# Tuning a nanobody against a SoFic-like domain

An arginine in a loop, with tyrosines for neighbours, is the landmark of this binding site. It belongs to an adenylyltransferase SoFic-like C-terminal domain-containing protein from Alphaproteobacteria, and the sequence shown may be just one domain. All structures and binding effects here are a prediction model's plausible guesses, not measurements.

Target: MNAGEASVATEARGVAQTAKDTLALIEGMRVLMADYKQRIRADHPKGYSQDLLNELFRHPYTRIKYVEQELGVSRPTATKYLDTLAAAGFLDKQRIGRNNYYMNQRLVALFVDGAA

Starting nanobody: QVQLVESGGGLVQAGGSLRLSCAASGRGFFLMIMGWYRQAPGKQRELVAAIMPDGDTEYGDFVKGRFTISRGNAKNTVYLQMNSLSVEDTAVYYCAAGRPEGDYFDLYDPNDYDYWGQGTQVTVSS

Predicted complex (target, then binder):
């Protein structure tokens, strides 16, 4: 393989690997999101909405204020939703400085372990 | 795992400004709590500023609006803009990073941060 062909092949392989890694991450997120959807709807139907599920997957973390904003619910309602999900193991509630963060640790793992 | 390298320290006259940079390497930078600490001779290491993954910030009381922490996602870099410097700001400045473990991450406890840079000297002359 001459220098020009080697360079093109290397770039094509690099692009294919990056795209493959991105597709794997997207599929992992889809599977995790489907699992959360099924389990939350089954076990916590009163708190479930598509908007809540979307918020849990917008970032690997969320806060009561973000749930209030995105779902249009009161602070006590947002707190109840998040604390219920934390008690059920979907989120890990952590105080960082003055604020409580609810970490989606399985989503964190996809970003950390799945990034190339 | 995560390596932190500070730069931007040096000698500056009182009332002057410096900008510190902390280049981070490793996976998961965007999920870490990042902080700047300082240690003057004979004193304990103290929090200057911290920045959370969502961009929220906290500052040590002595900062009084003079310093600003920020992060550049594209370069995995944390910055500390230091204005209105005084002799009391003379110290070694350290970049620190941590992931929360357990129920509580104390921004003001150096033991909660997992990774530390080597430090950069800031000296403010009168």
């Amino acid at each position: 393989m001459n220098a020009g062909e080697a360079s093109v092949a290397t770039e094509a392989r690099g692009v294919a690997q990056t795209a493959k890694d991105t597709l794997a991450l997207i599929e992992g997120m889809r599977v995790l999101m489907a699992d959360y959807k099924q389990r939350i709807r089954a076990d916590h139907p009163k708190g479930y909405s598509q908007d809540l599920l979307n918020e849990l997957f917008r970032h690997p973390y969320t806060r009561i204020k973000y749930v209030e904003q995105e779902l249009g619910v009161s602070r006590p309602t947002a707190t109840k939703y998040l604390d219920t999900l934390a008690a059920a193991g979907f989120l890990d509630k952590q105080r960082i400085g003055r604020n409580n963060y609810y970490m989606n640790q399985r989503l964190v793992a996809l970003f950390v372990d799945g990034a190339a | 795992q995560v390596q932190l390298v500070e730069s931007g320290g040096g000698l500056v006259q009182a009332g002057g400004s410096l900008r510190l940079s902390c280049a981070a390497s490793g996976r998961g930078f965007f999920l870490m709590i990042m902080g700047w600490y300082r240690q003057a001779p004979g004193k304990q290491r103290e929090l200057v500023a911290a920045i959370m993954p969502d961009g929220d910030t906290e500052y040590g009381d002595f900062v009084k609006g003079r310093f600003t922490i920020s992060r550049g996602n594209a370069k995995n870099t944390v910055y500390l803009q230091m204005n209105s410097l005084s002799v009391e700001d003379t110290a070694v400045y350290y970049c620190a990073a941590g992931r929360p473990e357990g129920d509580y991450f104390d921004l003001y406890d150096p033991n909660d941060y997992d990774y530390w840079g080597q430090g950069t000297q800031v000296t403010v002359s009168s």

Numbering runs sequentially along each chain rather than by an antibody scheme, and residues are the binder's unless labelled as the target's. At the start, the binding loop CDR1 covers a nonpolar patch around target F111, CDR2 meets the landmark, target R63, and CDR3 lies along the target strand carrying R95. Each variant is built on and compared with the incumbent, the best design so far.

## 1. E101→Q/D103→S

In CDR3, E101 has no lasting contact, while D103 hydrogen-bonds backbone to backbone with target R95. The predicted verdict on E101→Q/D103→S is an improvement, and both mutations are kept.

Q101 stays free, S103 retains the backbone bond, and R27 gains a hydrogen bond to the backbone of target F111. The mutated residues' contacts do not explain the gain.

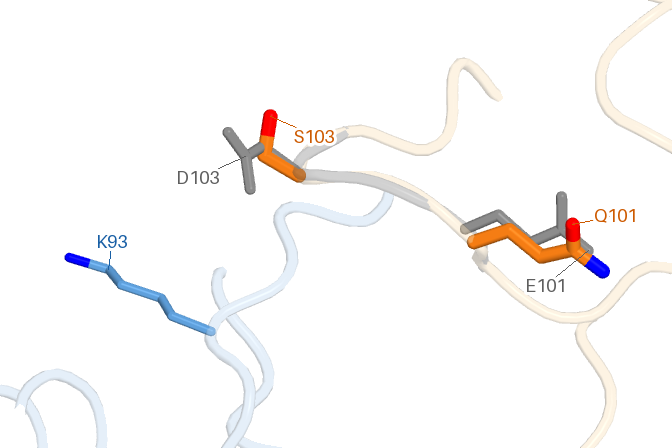
D103→S/E101→Q near target K93, with old side chains gray, new ones orange and target residues blue. These views use one predicted model apiece and draw its polar contacts as dashes; the text goes by what most predictions agree on, which may be fewer bonds.

## 2. P53→V/E58→D/P100→A

In CDR2, P53 rests on target Y61, and E58 holds target R98 through packing, a salt bridge and a hydrogen bond to its backbone. In CDR3, P100 lies against target Q94 and I96. For P53→V/E58→D/P100→A, the model expects binding to rise, making this the incumbent.

V53 now touches target Y101 as well as Y61, whereas D58 has no stable contact and A100 keeps only target Q94. Branched valine may fit the aromatic rings better than proline, though its contribution is not isolated.

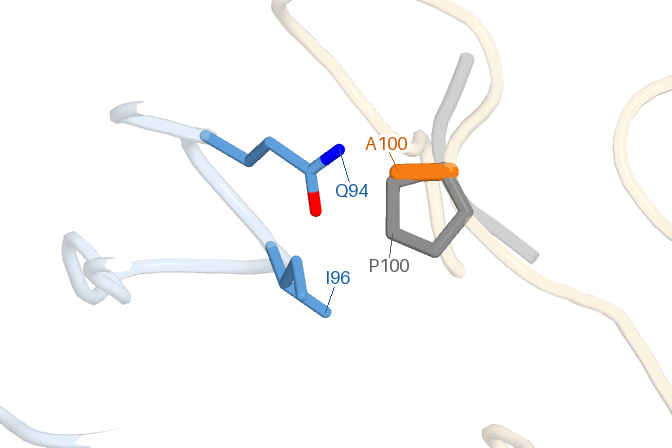
P100→A beside target Q94 and I96.

## 3. R99→E/Y104→A

In CDR3, R99 grazes target V112 and Y104 lies against target R95. Judged against the incumbent, R99→E/Y104→A confers diminished predicted binding and is dropped.

E99 finds no partner and A104 only brushes target R95. R27 also loses its bond to target F111, and F30 leaves target P60. Alanine probably cannot replace a broad ring against arginine, but the charge reversal could contribute too.

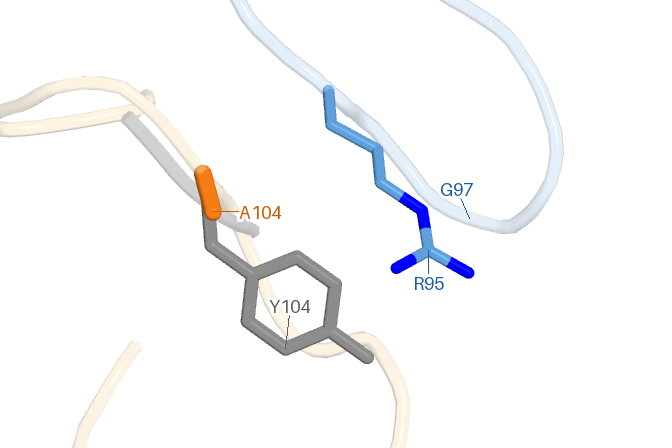
Y104→A beside target R95 and G97.

## 4. D54→M/D56→Y/Y104→Q

Both CDR2 aspartates form salt bridges with target R63. D54 also nestles among target Y61, Y66 and Y101, hydrogen-bonding to Y66 and Y101. D56 bonds to target N99, and Y104 leans on target R95. In this binder, D54→M/D56→Y/Y104→Q sharply reduces predicted binding, so the incumbent stands.

The model cannot place this variant reliably, leaving its contacts unknown. Plausibly, large neutral side chains deprive target R63 of its countercharges and disrupt the surrounding hydrogen bonds.

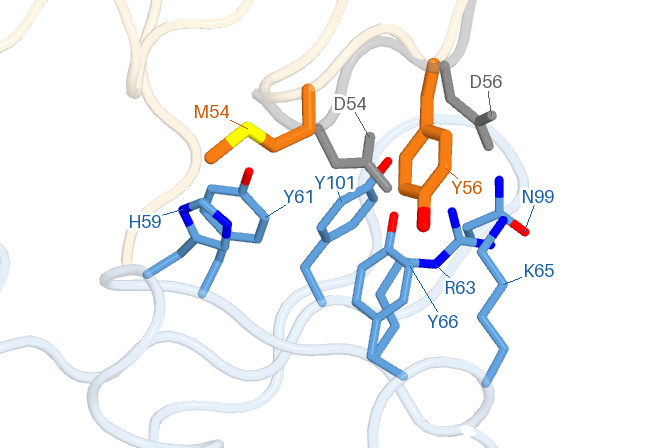
D54→M/D56→Y laid onto the incumbent's pose, near target Y61, R63, Y66, N99 and Y101.

## 5. F30→Y/V53→L/A100→P

F30 in CDR1 contacts target P60 and F111, V53 meets target Y61 and Y101, and A100 touches target Q94. In summary, F30→Y/V53→L/A100→P is predicted to be a roughly neutral change, and it is not adopted.

Y30 keeps only target F111. L53 exchanges target Y101 for M103 and adds a backbone hydrogen bond to target Y61, while P100 shifts to target I96. These mutations may each be tolerated, or their gains and losses may cancel.

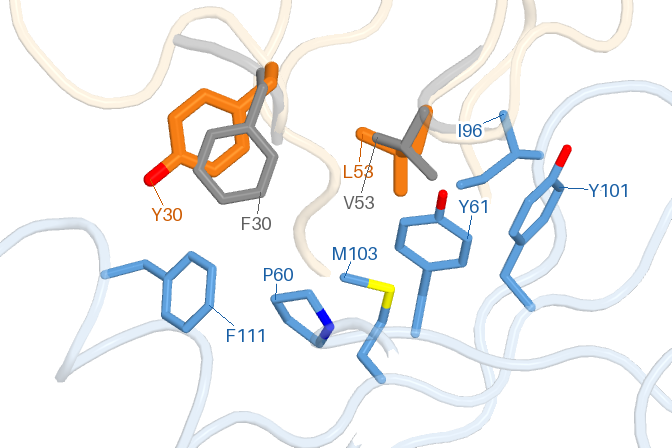
V53→L/F30→Y among target P60, Y61, Y101, M103 and F111.

## 6. F30→L/D56→K

F30 sits against target P60 and F111, while D56 pairs with target R63 and bonds to target N99. For F30→L/D56→K, the model expects binding to fall steeply, and neither mutation is kept.

L30 has no lasting contact, K56 presses its positive charge against target R63, and D54 stops packing against target Y66. Replacing attraction with repulsion is a likely cause, perhaps compounded by losing the aromatic ring.

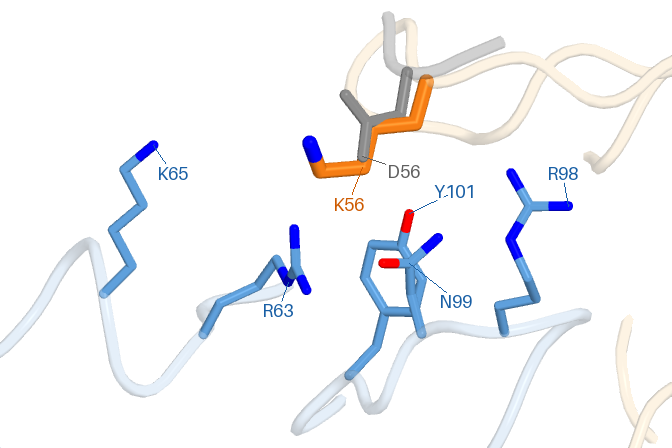
D56→K near target R63, K65, R98 and N99.

## 7. F30→Y/G102→M

F30 rests on target P60 and F111, and G102 in CDR3 just brushes target Q94. Relative to the incumbent, F30→Y/G102→M gives weaker modelled binding and is set aside.

Y30 again keeps only target F111, and M102 merely skims target D92 and Q94. R27 loses its bond to target F111, and A100 its packing on target Q94. Since Y30 also appears in neutral variant 5, lost glycine flexibility is a reasonable suspect, although the other mutations there could have masked a cost of tyrosine.

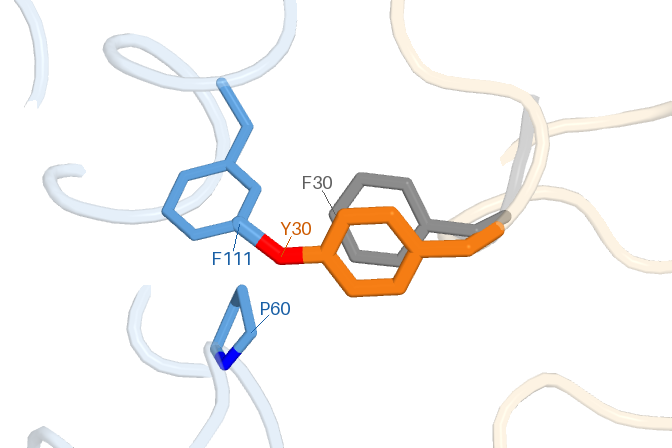
F30→Y beside target P60 and F111.

## 8. R27→Y/F30→M/L31→V

In CDR1, R27 bonds to the backbone of target F111 and leans on target V112. F30 covers target P60 and F111, and L31 target P60 and V108. In this binder, R27→Y/F30→M/L31→V reduces computed binding, leaving the incumbent in place.

Y27 only grazes target D21, F111 and V112. M30 keeps target F111, and V31 adds it to the leucine's contacts. With much of the nonpolar packing intact, the missing arginine hydrogen bond may be the main cost.

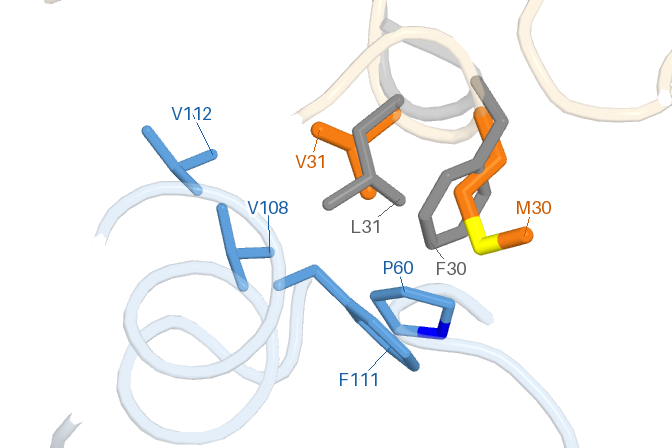
L31→V/F30→M among target P60, V108, F111 and V112.

## 9. M34→V/D109→N

Neither M34 in CDR1 nor D109 in CDR3 consistently touches the target. The predicted verdict on M34→V/D109→N is an improvement, and it becomes the incumbent.

The new residues also lack stable contacts, and F30 loses target P60, so the interface offers no explanation. An indirect effect on loop shape or overall charge is possible. The contact between F30 and target P60 appears dispensable.

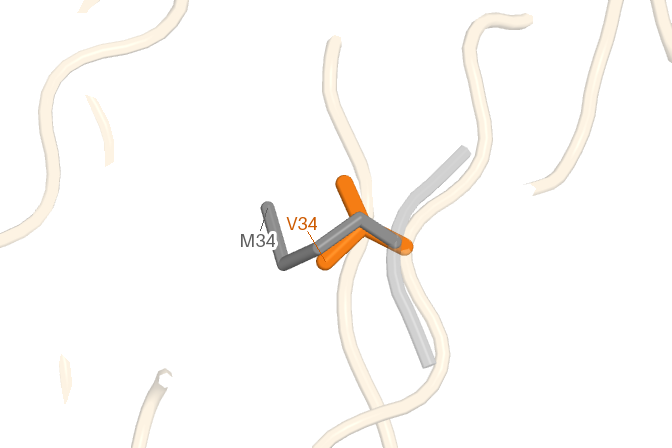
M34→V, with no target residue close enough to draw.

## 10. G28→A/R99→N/F105→L

G28 in CDR1 and R99 both lightly touch target V112. F105 in CDR3 lies on target I96 and pairs its backbone with those of target R95 and G97. For G28→A/R99→N/F105→L, the model expects binding to drop sharply, and the variant is discarded.

A28 still brushes target V112, N99 has no partner, and L105 only skims target R95, I96 and G97, without the backbone bonds. A100 trades packing for a backbone hydrogen bond at target Q94. The phenyl ring may help seat CDR3 against the strand.

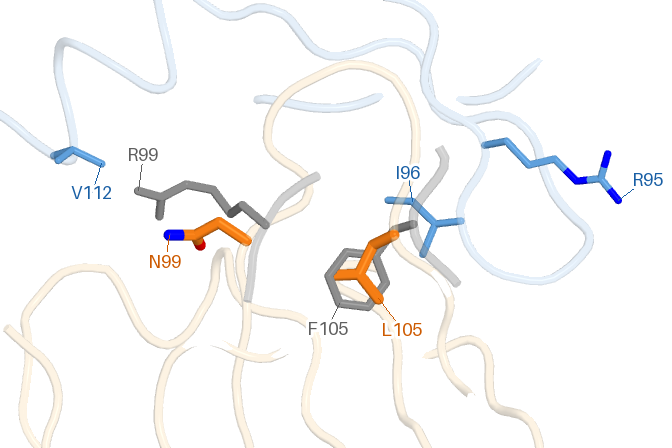
F105→L/R99→N near target R95, I96 and V112.

## 11. V53→P/Q101→E/S103→D

These mutations restore starting residues. V53 touches target Y61 and Y101, Q101 is free, and S103 pairs with the backbone of target R95. Judged against the incumbent, V53→P/Q101→E/S103→D confers poorer predicted binding and is not retained.

P53 loses target Y101, E101 remains free, and D103 keeps the backbone bond. R27 loses a hydrogen bond that the incumbent makes to target V112. The result agrees with variants 1 and 2, but cannot separate reduced packing from added negative charge.

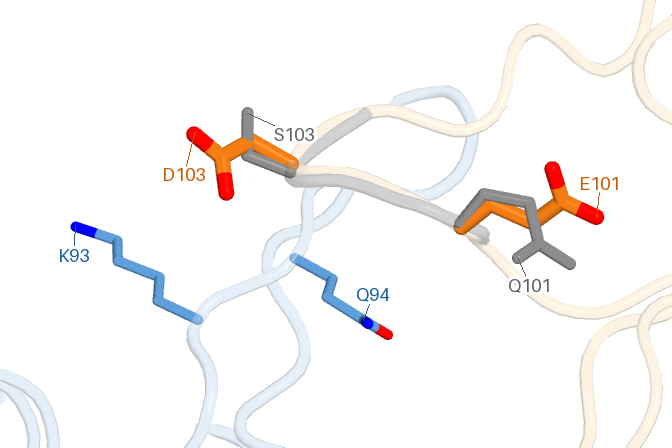
S103→D/Q101→E near target K93 and Q94.

## 12. R99→W/A100→N/F105→Q

R99 grazes target V112, A100 meets target Q94, and F105 covers target I96 while bonding to the flanking backbone. In this binder, R99→W/A100→N/F105→Q greatly reduces expected binding, so the incumbent remains.

W99 settles on target V112, and N100 both packs against and hydrogen-bonds to target Q94. Q105 preserves the backbone bonds but loses target I96. This suggests that backbone pairing is insufficient when a polar side chain faces the isoleucine, though the other mutations may share the blame.

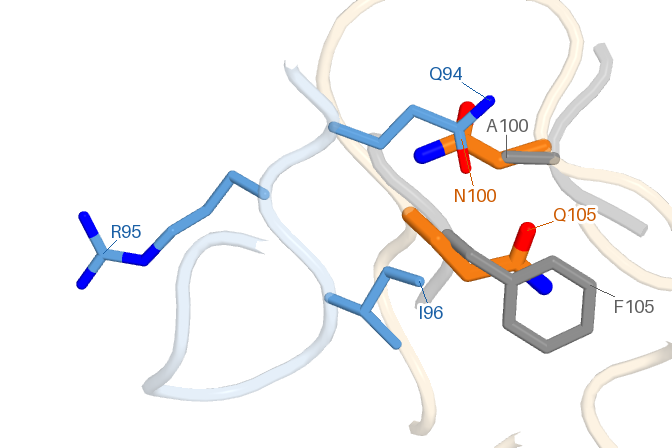
F105→Q/A100→N along target Q94, R95 and I96.

## 13. R27→Q/D58→K/L107→Q

In the current incumbent, R27 bonds to the backbone of target F111 and V112, D58 forms a salt bridge with target R98, and L107 in CDR3 rests on target G97. In summary, R27→Q/D58→K/L107→Q is a large predicted setback and is dropped.

Q27 only brushes target V112, K58 has no stable contact, and Q107 skims target I96 and G97. M52 also loses target I96, and D56 its bond to target N99. The damage is probably shared across the loops, with lysine poorly suited to facing an arginine.

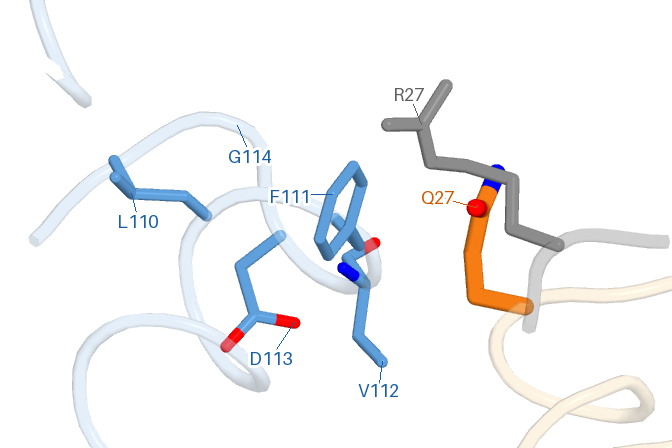
R27→Q beside target L110, F111, V112, D113 and G114.

## 14. R27→T/F30→L/D54→W

R27 holds the backbone of target F111 and V112, F30 now touches target V15 and F111, and D54 engages target R63 and the nearby tyrosines. For R27→T/F30→L/D54→W, the model expects binding to fall a long way, and the incumbent is unchanged.

No dependable placement emerges, so there are no contacts to read. Tryptophan is presumably too bulky for the aspartate's niche and lacks its charge, while threonine lacks arginine's reach.

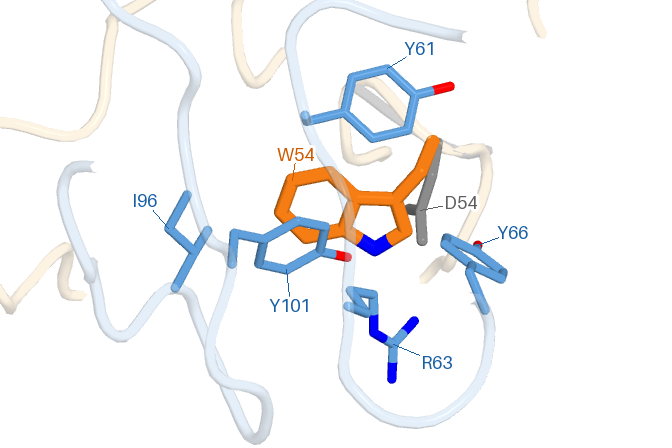
D54→W laid onto the incumbent's pose, among target Y61, R63, Y66, I96 and Y101.

## 15. L31→V/A100→I/F105→W

L31 contacts target P60, V108 and F111, and A100 meets target Q94. F105 lies on target I96 and bonds to the backbone of target R95 and G97. Against the incumbent, L31→V/A100→I/F105→W confers much weaker predicted binding and is rejected.

V31 keeps only target P60. I100 spreads over target Q94, I96 and M103 and hydrogen-bonds to target Q105, while R99 and G102 also gain contacts. W105 still covers target I96, but both it and S103 lose their backbone pairing. R27 loses its bond to target V112, and M52 leaves target I96. The extra bulk may lever CDR3 off the strand, a cost that new packing would not repay.

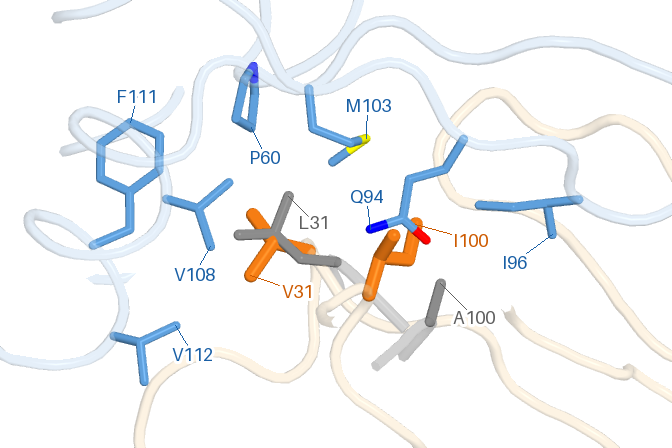
L31→V/A100→I near target P60, Q94, I96, M103, V108 and F111.

## The final design

The best design is variant 9, which carries M34→V/P53→V/E58→D/P100→A/E101→Q/D103→S/D109→N. Its interface is modelled with confidence, and its predicted binding is far better than the starting nanobody's.

Final nanobody: QVQLVESGGGLVQAGGSLRLSCAASGRGFFLMIVGWYRQAPGKQRELVAAIMVDGDTDYGDFVKGRFTISRGNAKNTVYLQMNSLSVEDTAVYYCAAGRAQGSYFDLYNPNDYDYWGQGTQVTVSS

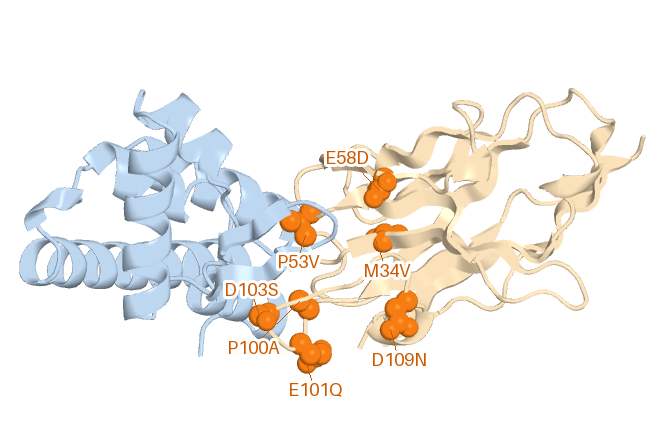
The whole final complex, with the target pale blue, the binder pale orange and side chains that differ from the start as orange spheres.

## What this target wants

Because mutations always come in groups here, preferences at single positions are inferences. In CDR2, the predictions favor small acids at 54 and 56 facing target R63, with D54 also bonding to the target's tyrosines. They lean toward a branched nonpolar residue at 53 and an acid at 58 near target R98.

In CDR3, they favor backbone pairing through 103 and 105, phenylalanine at 105 over target I96, and packing from Y104 and L107. Compact residues at 100 and 102 and neutral ones at 101 and 103 accompany the better designs. In CDR1, they favor R27 reaching the backbone of target F111 and V112, with F30 and L31 covering the adjacent nonpolar patch.

The predictions argue against positive charges facing the target's arginines, bulky replacements for D54 or D56, and giving up R27 or F105. They also discourage gaining side-chain packing at the expense of the backbone bonds along the target strand.